The target is a 4'-phosphopantetheinyl transferase family protein from Staphylococcus lugdunensis. Its site combines a helical face, rich in aromatic and aliphatic side chains, with strands whose edges offer backbone hydrogen bonds.

Target sequence: MLMIYIYENKKSVFSTIETKLLNFIQEEDFIQEEDLNKIAALYYDRDKLNLLYSRLVVLYGMYKLRGISPNDVNILKEKYGKPYIENNNIYFNISHSGKVVYVAFYEHGEVGIDVEELNDVPNEIIEYCFHEEEKKLMKRAKKT

Starting minibinder, 87 residues: LRGISEEEAARRAAAALERMKVSGGGERANLLIETLELIYLFKKQVEEVEPPRRSSDPRRRTATIEMIIRLRSSGALRRARVTVELQ

All structures and binding outcomes here are computed, not measured. Each mutant carries substitutions in the binder and is compared with the parent sequence, meaning the best design so far.

## Mutant 1

Problem: Binder loop residues Lys44 and Ser56 have no steady target contacts. Could p.Lys44Leu + p.Ser56Pro weaken the interaction?

Solution: Unlikely; predicted binding is far stronger, and this becomes the parent sequence. Leu44 rests against target Tyr5 and Tyr60, while Pro56 finds no partner. The pose shifts, and binder Gln45 pairs backbones with target Ile6. Removing a charge beside aromatic rings may help, though neither substitution is tested alone.

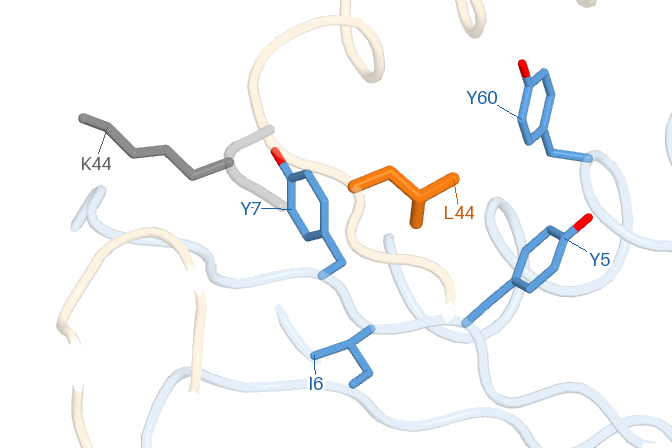
p.Lys44Leu (old side chain gray, new orange) with target Tyr5 and Tyr60 (blue). In every panel, a dashed line is a polar contact in that particular model; the discussion ignores those that don't recur across predictions.

## Mutant 2

Problem: Leu44 contacts target Tyr5 and Tyr60; loop residue Arg60 has no steady partner. My budget covers only improvements. Does p.Leu44His + p.Arg60Glu qualify?

Solution: It doesn't; predicted binding is flat. His44 grazes target Ile6 and Tyr60, and Glu60 meets target Lys143. Leucine's packing seems either dispensable or compensated for.

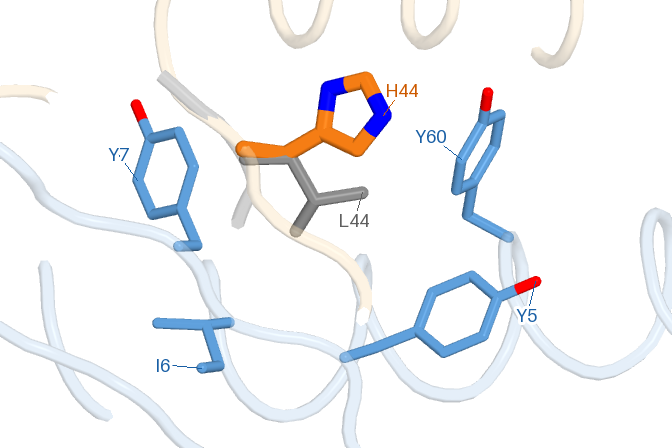
p.Leu44His with target Tyr5, Ile6 and Tyr60.

## Mutant 3

Problem: In the binder's strands, Glu48 lies against target Met3 and Ile65 brushes target Leu2. Might p.Glu48Lys + p.Ile65Leu make a weaker binder?

Solution: Not weaker, just equivalent in the prediction. Both contacts persist, and the uncharged methionine is plausibly indifferent to a charge reversal.

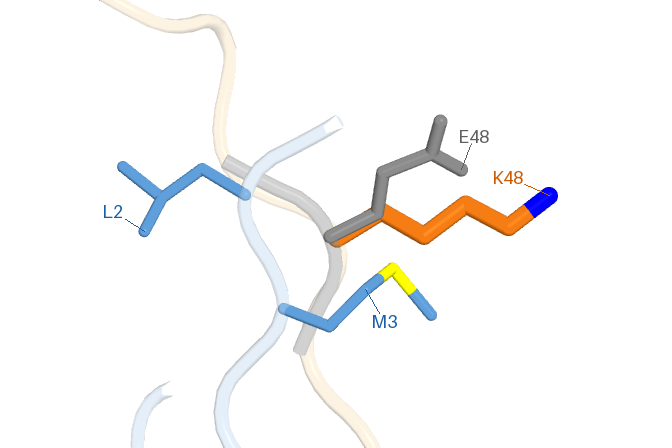
p.Glu48Lys with target Leu2 and Met3.

## Mutant 4

Problem: Arg28, in binder helix 2, touches target Phe24 and forms salt bridges with target Glu27 and Glu28. Loop residue Thr64 grazes target Arg140. Is p.Arg28Met + p.Thr64Glu predicted to bind more strongly?

Solution: No, it appears comparable. Met28 keeps the packing without the salt bridges, and Glu64 gains a backbone hydrogen bond with target Lys142. The bridges may contribute little.

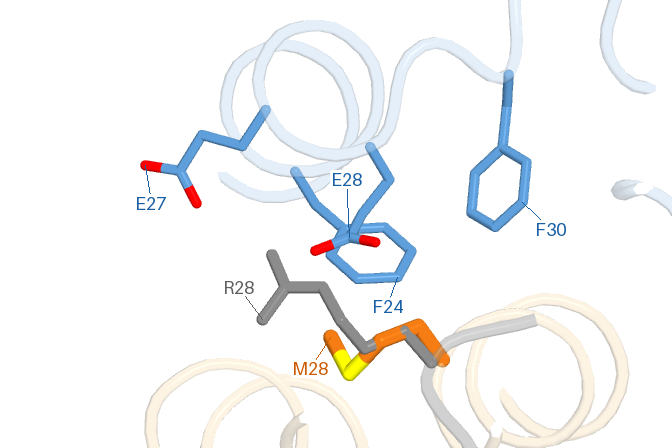
p.Arg28Met with target Phe24, Glu27 and Glu28.

## Mutant 5

Problem: Glu37, in helix 2, leans on target Tyr60; loop residue Ser73 hydrogen-bonds with target Glu8 and Lys10. I plan to introduce p.Glu37Lys + p.Ser73His. What happens?

Solution: Predicted binding stays put. Lys37 still meets the tyrosine, probably through its aliphatic stem. His73 keeps the backbone bond to target Glu8 and trades the other bond for packing.

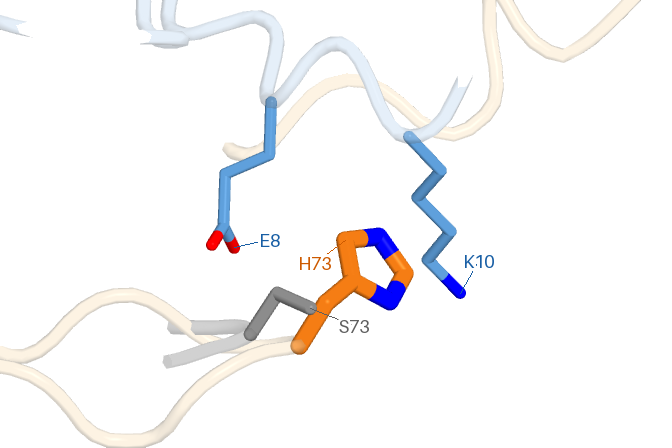
p.Ser73His with target Glu8 and Lys10.

## Mutant 6

Problem: Glu66, in strand 2, lacks a steady partner. Arg79, in strand 3, pairs backbones with target Glu116 and touches target Leu118. Could p.Glu66Asp + p.Arg79Met weaken the interaction?

Solution: Unlikely; it is expected to stay similar. Asp66 remains unengaged, while Met79 keeps both contacts and adds target Val121, suggesting that arginine's charge is unnecessary.

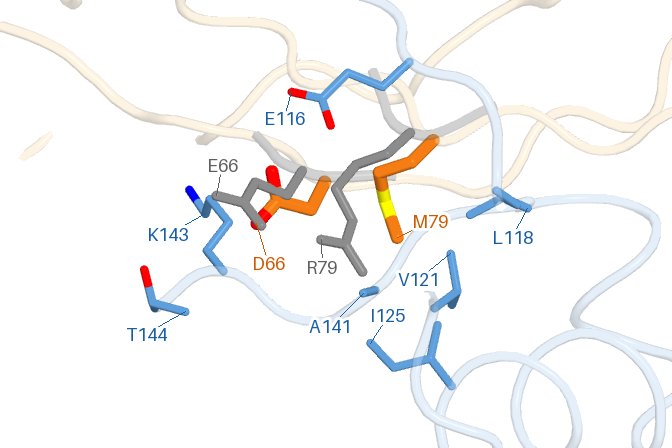
p.Glu66Asp + p.Arg79Met with target Glu116, Leu118 and Val121.

## Mutant 7

Problem: Arg28 bridges to target Glu27 and Glu28; Leu44 contacts target Tyr5 and Tyr60. I can afford only better binders. Does p.Arg28Lys + p.Leu44Gln qualify?

Solution: It doesn't; modelled binding is flat. Lys28 retains the bridge to target Glu28, and Gln44 still reaches target Tyr60. Position 44 apparently accepts a neutral polar side chain.

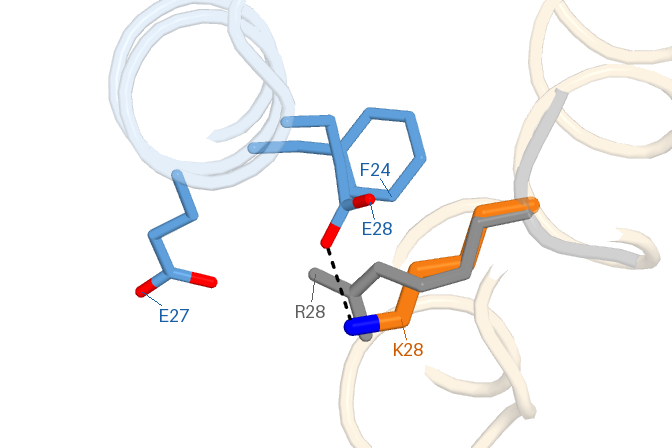
p.Arg28Lys with target Phe24, Glu27 and Glu28.

## Mutant 8

Problem: Ala13, in helix 1, skims target Ile17; Leu36, in helix 2, nestles against target Leu56 and Tyr60. Would p.Ala13Leu + p.Leu36Gly make a weaker binder?

Solution: Yes, a far weaker one by prediction. The pose changes, with Leu13 on target Phe30 and Gly36 making no lasting contact. Glycine removes hydrophobic packing and may loosen the helix, although added bulk at position 13 could contribute.

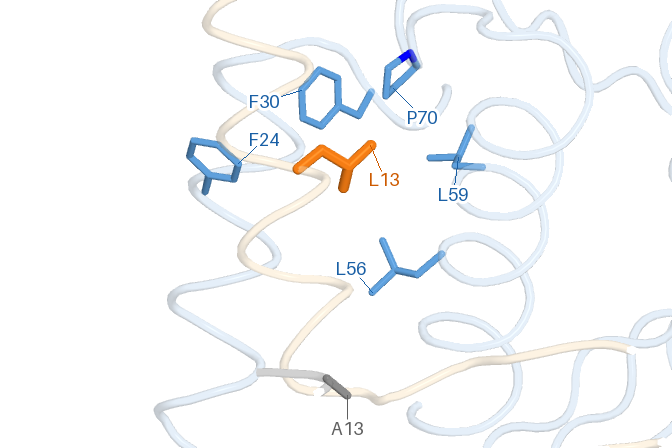
p.Ala13Leu with target Phe24, Phe30 and Leu56.

## Mutant 9

Problem: Met20, in helix 1, shares target Phe24 with the salt-bridging Arg28. Is p.Met20Val + p.Arg28Phe predicted to bind more strongly?

Solution: No, it appears comparable. Both replacements touch that ring, and Phe28 adds target Phe30. Nonpolar contact may offset the lost bridges.

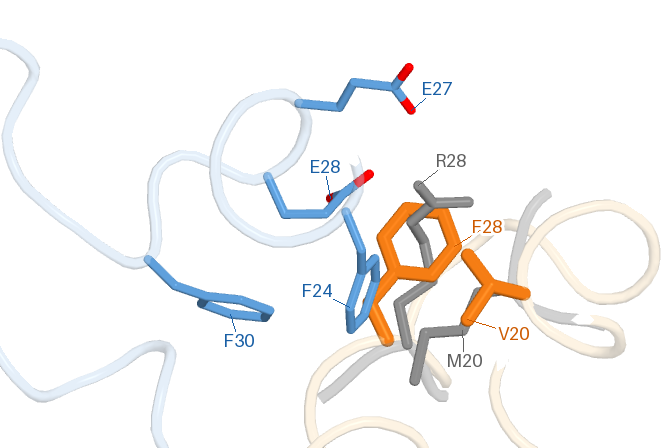
p.Met20Val + p.Arg28Phe with target Phe24, Glu28 and Phe30.

## Mutant 10

Problem: Strand residues Gln45 and Arg81 pair backbones with target Ile6 and Asp114, respectively. What happens if I introduce p.Gln45Pro + p.Arg81Glu?

Solution: Predicted binding decreases, and the pose shifts. Pro45 touches target Ile6 but loses the hydrogen bond, probably because proline lacks an amide hydrogen and fits strands poorly. Glu81 keeps its pairing, though its charge may suit the acidic target strand badly.

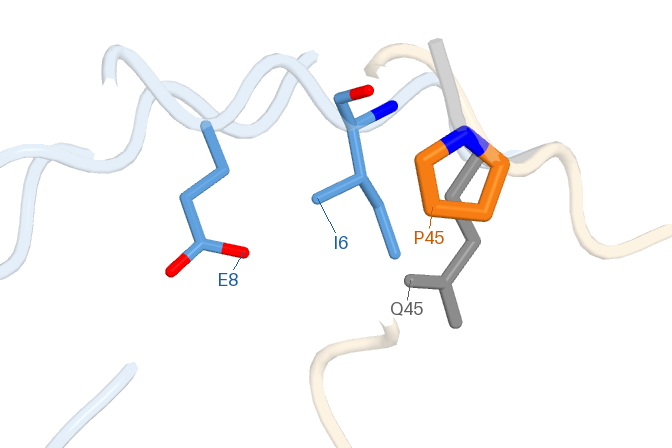
p.Gln45Pro with target Ile6 and Glu8.

## Mutant 11

Problem: Arg28 engages target Phe24, Glu27 and Glu28; Ile68, in strand 2, contacts target Leu118 and Ile125. Could p.Arg28His + p.Ile68Arg weaken the interaction?

Solution: Unlikely; computed binding stays similar. His28 touches target Phe24 and hydrogen-bonds to target Glu28. Arg68 retains target Leu118, perhaps using its stem in place of isoleucine.

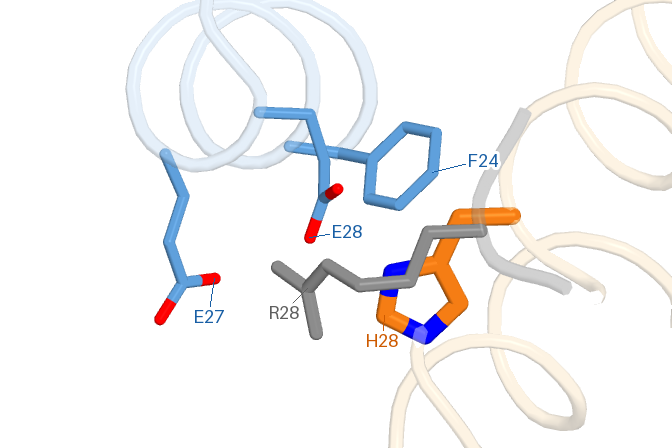
p.Arg28His with target Phe24, Glu27 and Glu28.

## Mutant 12

Problem: Ile68 contacts target Leu118 and Ile125. Arg78, in strand 3, touches target Val115 and bridges to target Glu117. With funds only for improvements, does p.Ile68Val + p.Arg78His qualify?

Solution: It doesn't; predicted binding is flat. Val68 meets target Leu118 and Phe130, and His78 hydrogen-bonds to target Tyr102. The new contacts seem to balance those lost.

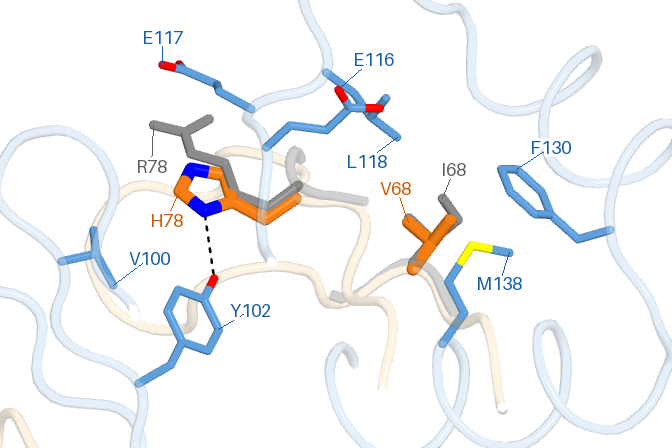
p.Ile68Val + p.Arg78His with target Tyr102, Leu118 and Phe130.

## Mutant 13

Problem: Ile39, in helix 2, touches target Ile17; Arg78 engages target Val115 and Glu117. Can you tell me whether p.Ile39Leu + p.Arg78Met makes a weaker binder?

Solution: Not weaker, just equivalent as modelled. Leu39 keeps its partner, and Met78 lies along target Tyr102 and Val115 through Glu117. Packing again appears able to replace a salt bridge.

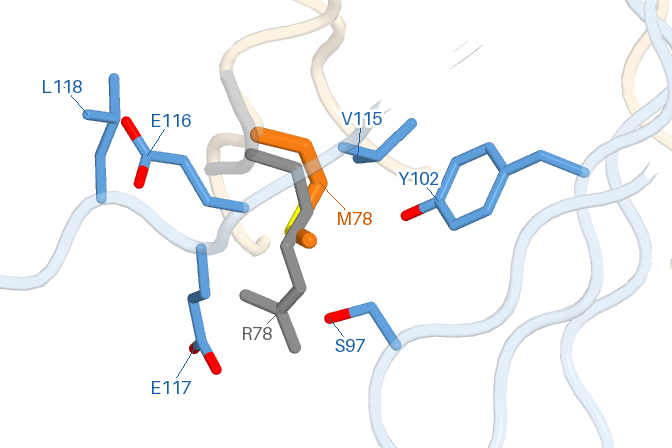
p.Arg78Met with target Tyr102, Val115 and Glu117.

## Mutant 14

Problem: Thr64 grazes target Arg140; Arg79 pairs backbones with target Glu116 and touches target Leu118. Is p.Thr64Pro + p.Arg79Tyr predicted to bind more strongly?

Solution: Yes, far more strongly by prediction, and it becomes the parent sequence. In a shifted pose, Tyr79 pairs backbones with target Leu118, two residues further along, and rests on target Val121 and Phe130. Its ring plausibly suits that hydrophobic patch. Pro64 has no steady contact but may stiffen its loop, so the credit cannot be divided.

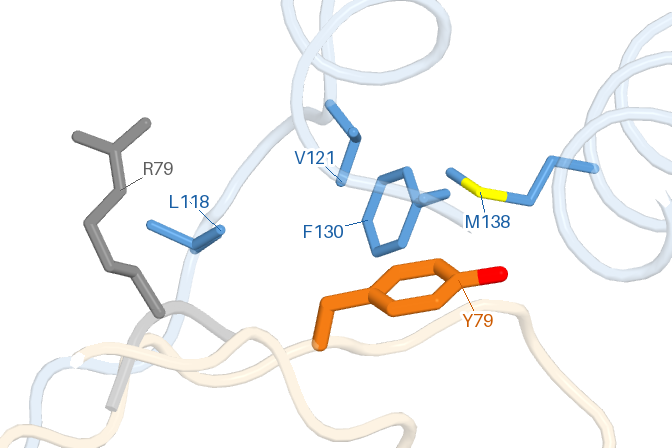
p.Arg79Tyr with target Leu118, Val121 and Phe130.

## Mutant 15

Problem: Glu47, in strand 1, pairs backbones with target Ile4; Ser73 hydrogen-bonds with target Glu8 and Lys10. I'm planning p.Glu47Met + p.Ser73Ala. What happens?

Solution: Computed binding stays put. Met47 preserves the pairing, while Ala73 only brushes serine's partners, suggesting that those loop bonds matter little.

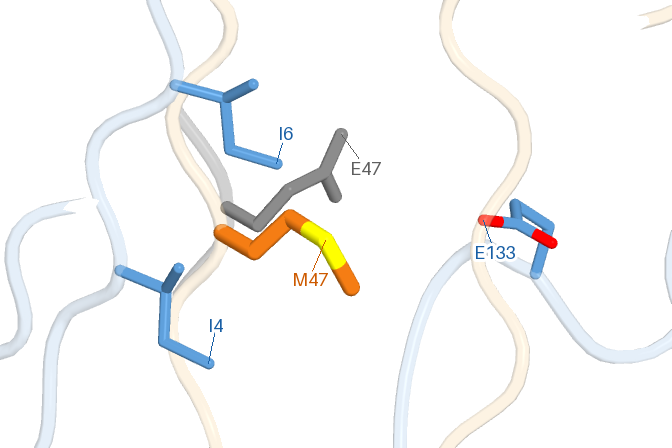
p.Glu47Met with target Ile4 and Ile6.

## Mutant 16

Problem: Leu36 contacts target Leu56 and Tyr60; Thr83, in strand 3, pairs backbones with target Asp114. Could p.Leu36Ser + p.Thr83His weaken the interaction?

Solution: Yes, it is predicted to weaken it greatly. His83 keeps its pairing, but Ser36 loses target Leu56. A small polar residue at this hydrophobic spot is the likelier cause.

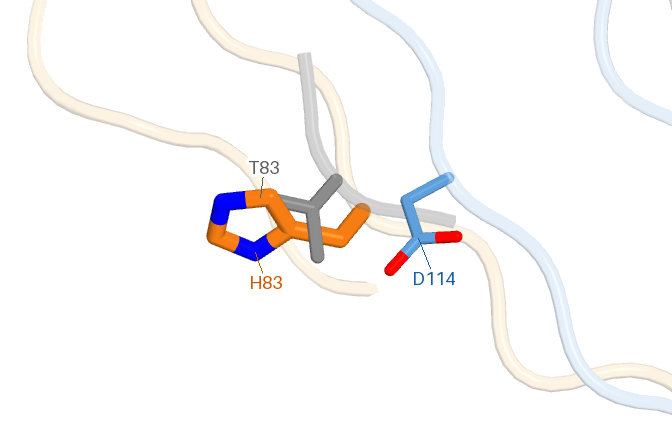
p.Thr83His with target Asp114.

## Mutant 17

Problem: Leu36 sits against target Leu56 and Tyr60, and loop residue Leu71 against target Tyr102 and Glu117. I can fund only gains in binding. Does p.Leu36Asn + p.Leu71Ser qualify?

Solution: It doesn't; predicted binding falls sharply. The binder cannot be placed reliably, so no contacts explain the result. Making two hydrophobic contact residues polar is a plausible cause.

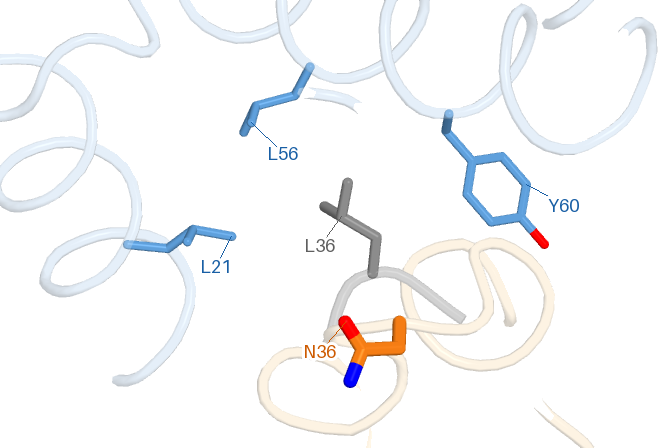
p.Leu36Asn with target Leu21, Leu56 and Tyr60.

## Mutant 18

Problem: Leu32, in helix 2, contacts target Phe30 and Pro70; Val82, in strand 3, contacts target Tyr102, Ile113 and Val115. Might p.Leu32Gln + p.Val82Thr make a weaker binder?

Solution: Yes, a much weaker one as modelled. Gln32 hydrogen-bonds to target Glu28 and Asn71 but leaves target Pro70. Thr82 loses target Tyr102, and binder Leu36 loses target Tyr60. The new bonds probably cannot repay the lost packing, and either substitution could be responsible.

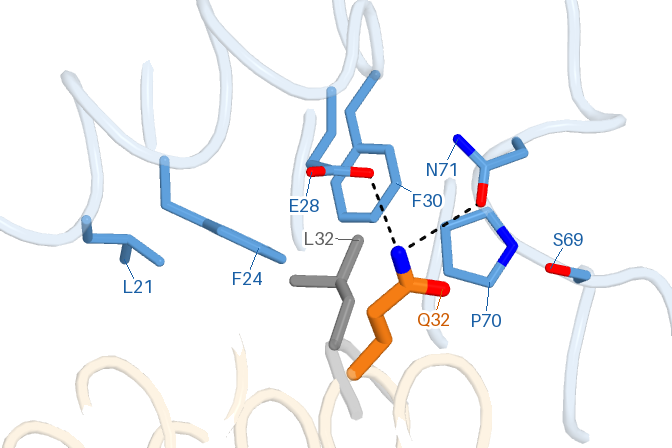
p.Leu32Gln with target Glu28, Phe30, Pro70 and Asn71.

## What the target wants

The best predicted design is mutant 14, which carries p.Lys44Leu + p.Ser56Pro + p.Thr64Pro + p.Arg79Tyr and is expected to bind far better than the start.

Final sequence: LRGISEEEAARRAAAALERMKVSGGGERANLLIETLELIYLFKLQVEEVEPPRRSPDPRRRTAPIEMIIRLRSSGALRYARVTVELQ

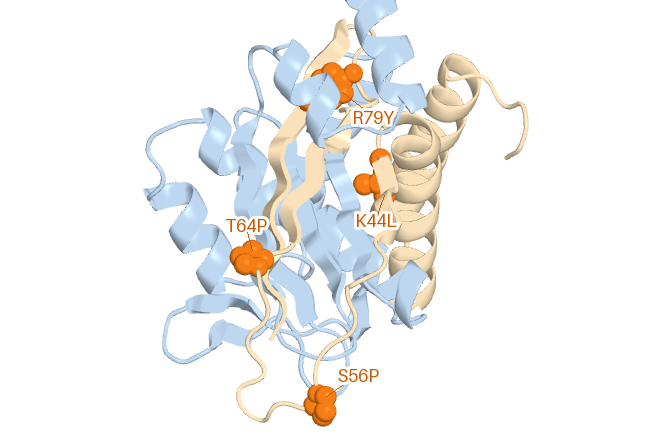
The final complex, with the target pale blue, the binder pale orange and the substituted side chains as orange spheres.

The predictions favor a hydrophobic face on binder helix 2, with Leu32 against target Phe30 and Pro70, and Leu36 against target Leu56 and Tyr60. Every mutant replacing Leu36 fares far worse, though each carries a second substitution. They also favor backbone pairing along binder residues 45 to 49 and 79 to 87, with nonpolar side chains at 71 and 82. An uncharged residue at 44 and an aromatic ring at 79 accompany the gains, each alongside a loop proline.

Binder positions 28, 68, 73 and 78 tolerate varied chemistry without predicted benefit. The changes to avoid are small or polar residues at the hydrophobic anchors, and probably proline at 45 or an acidic residue at 81.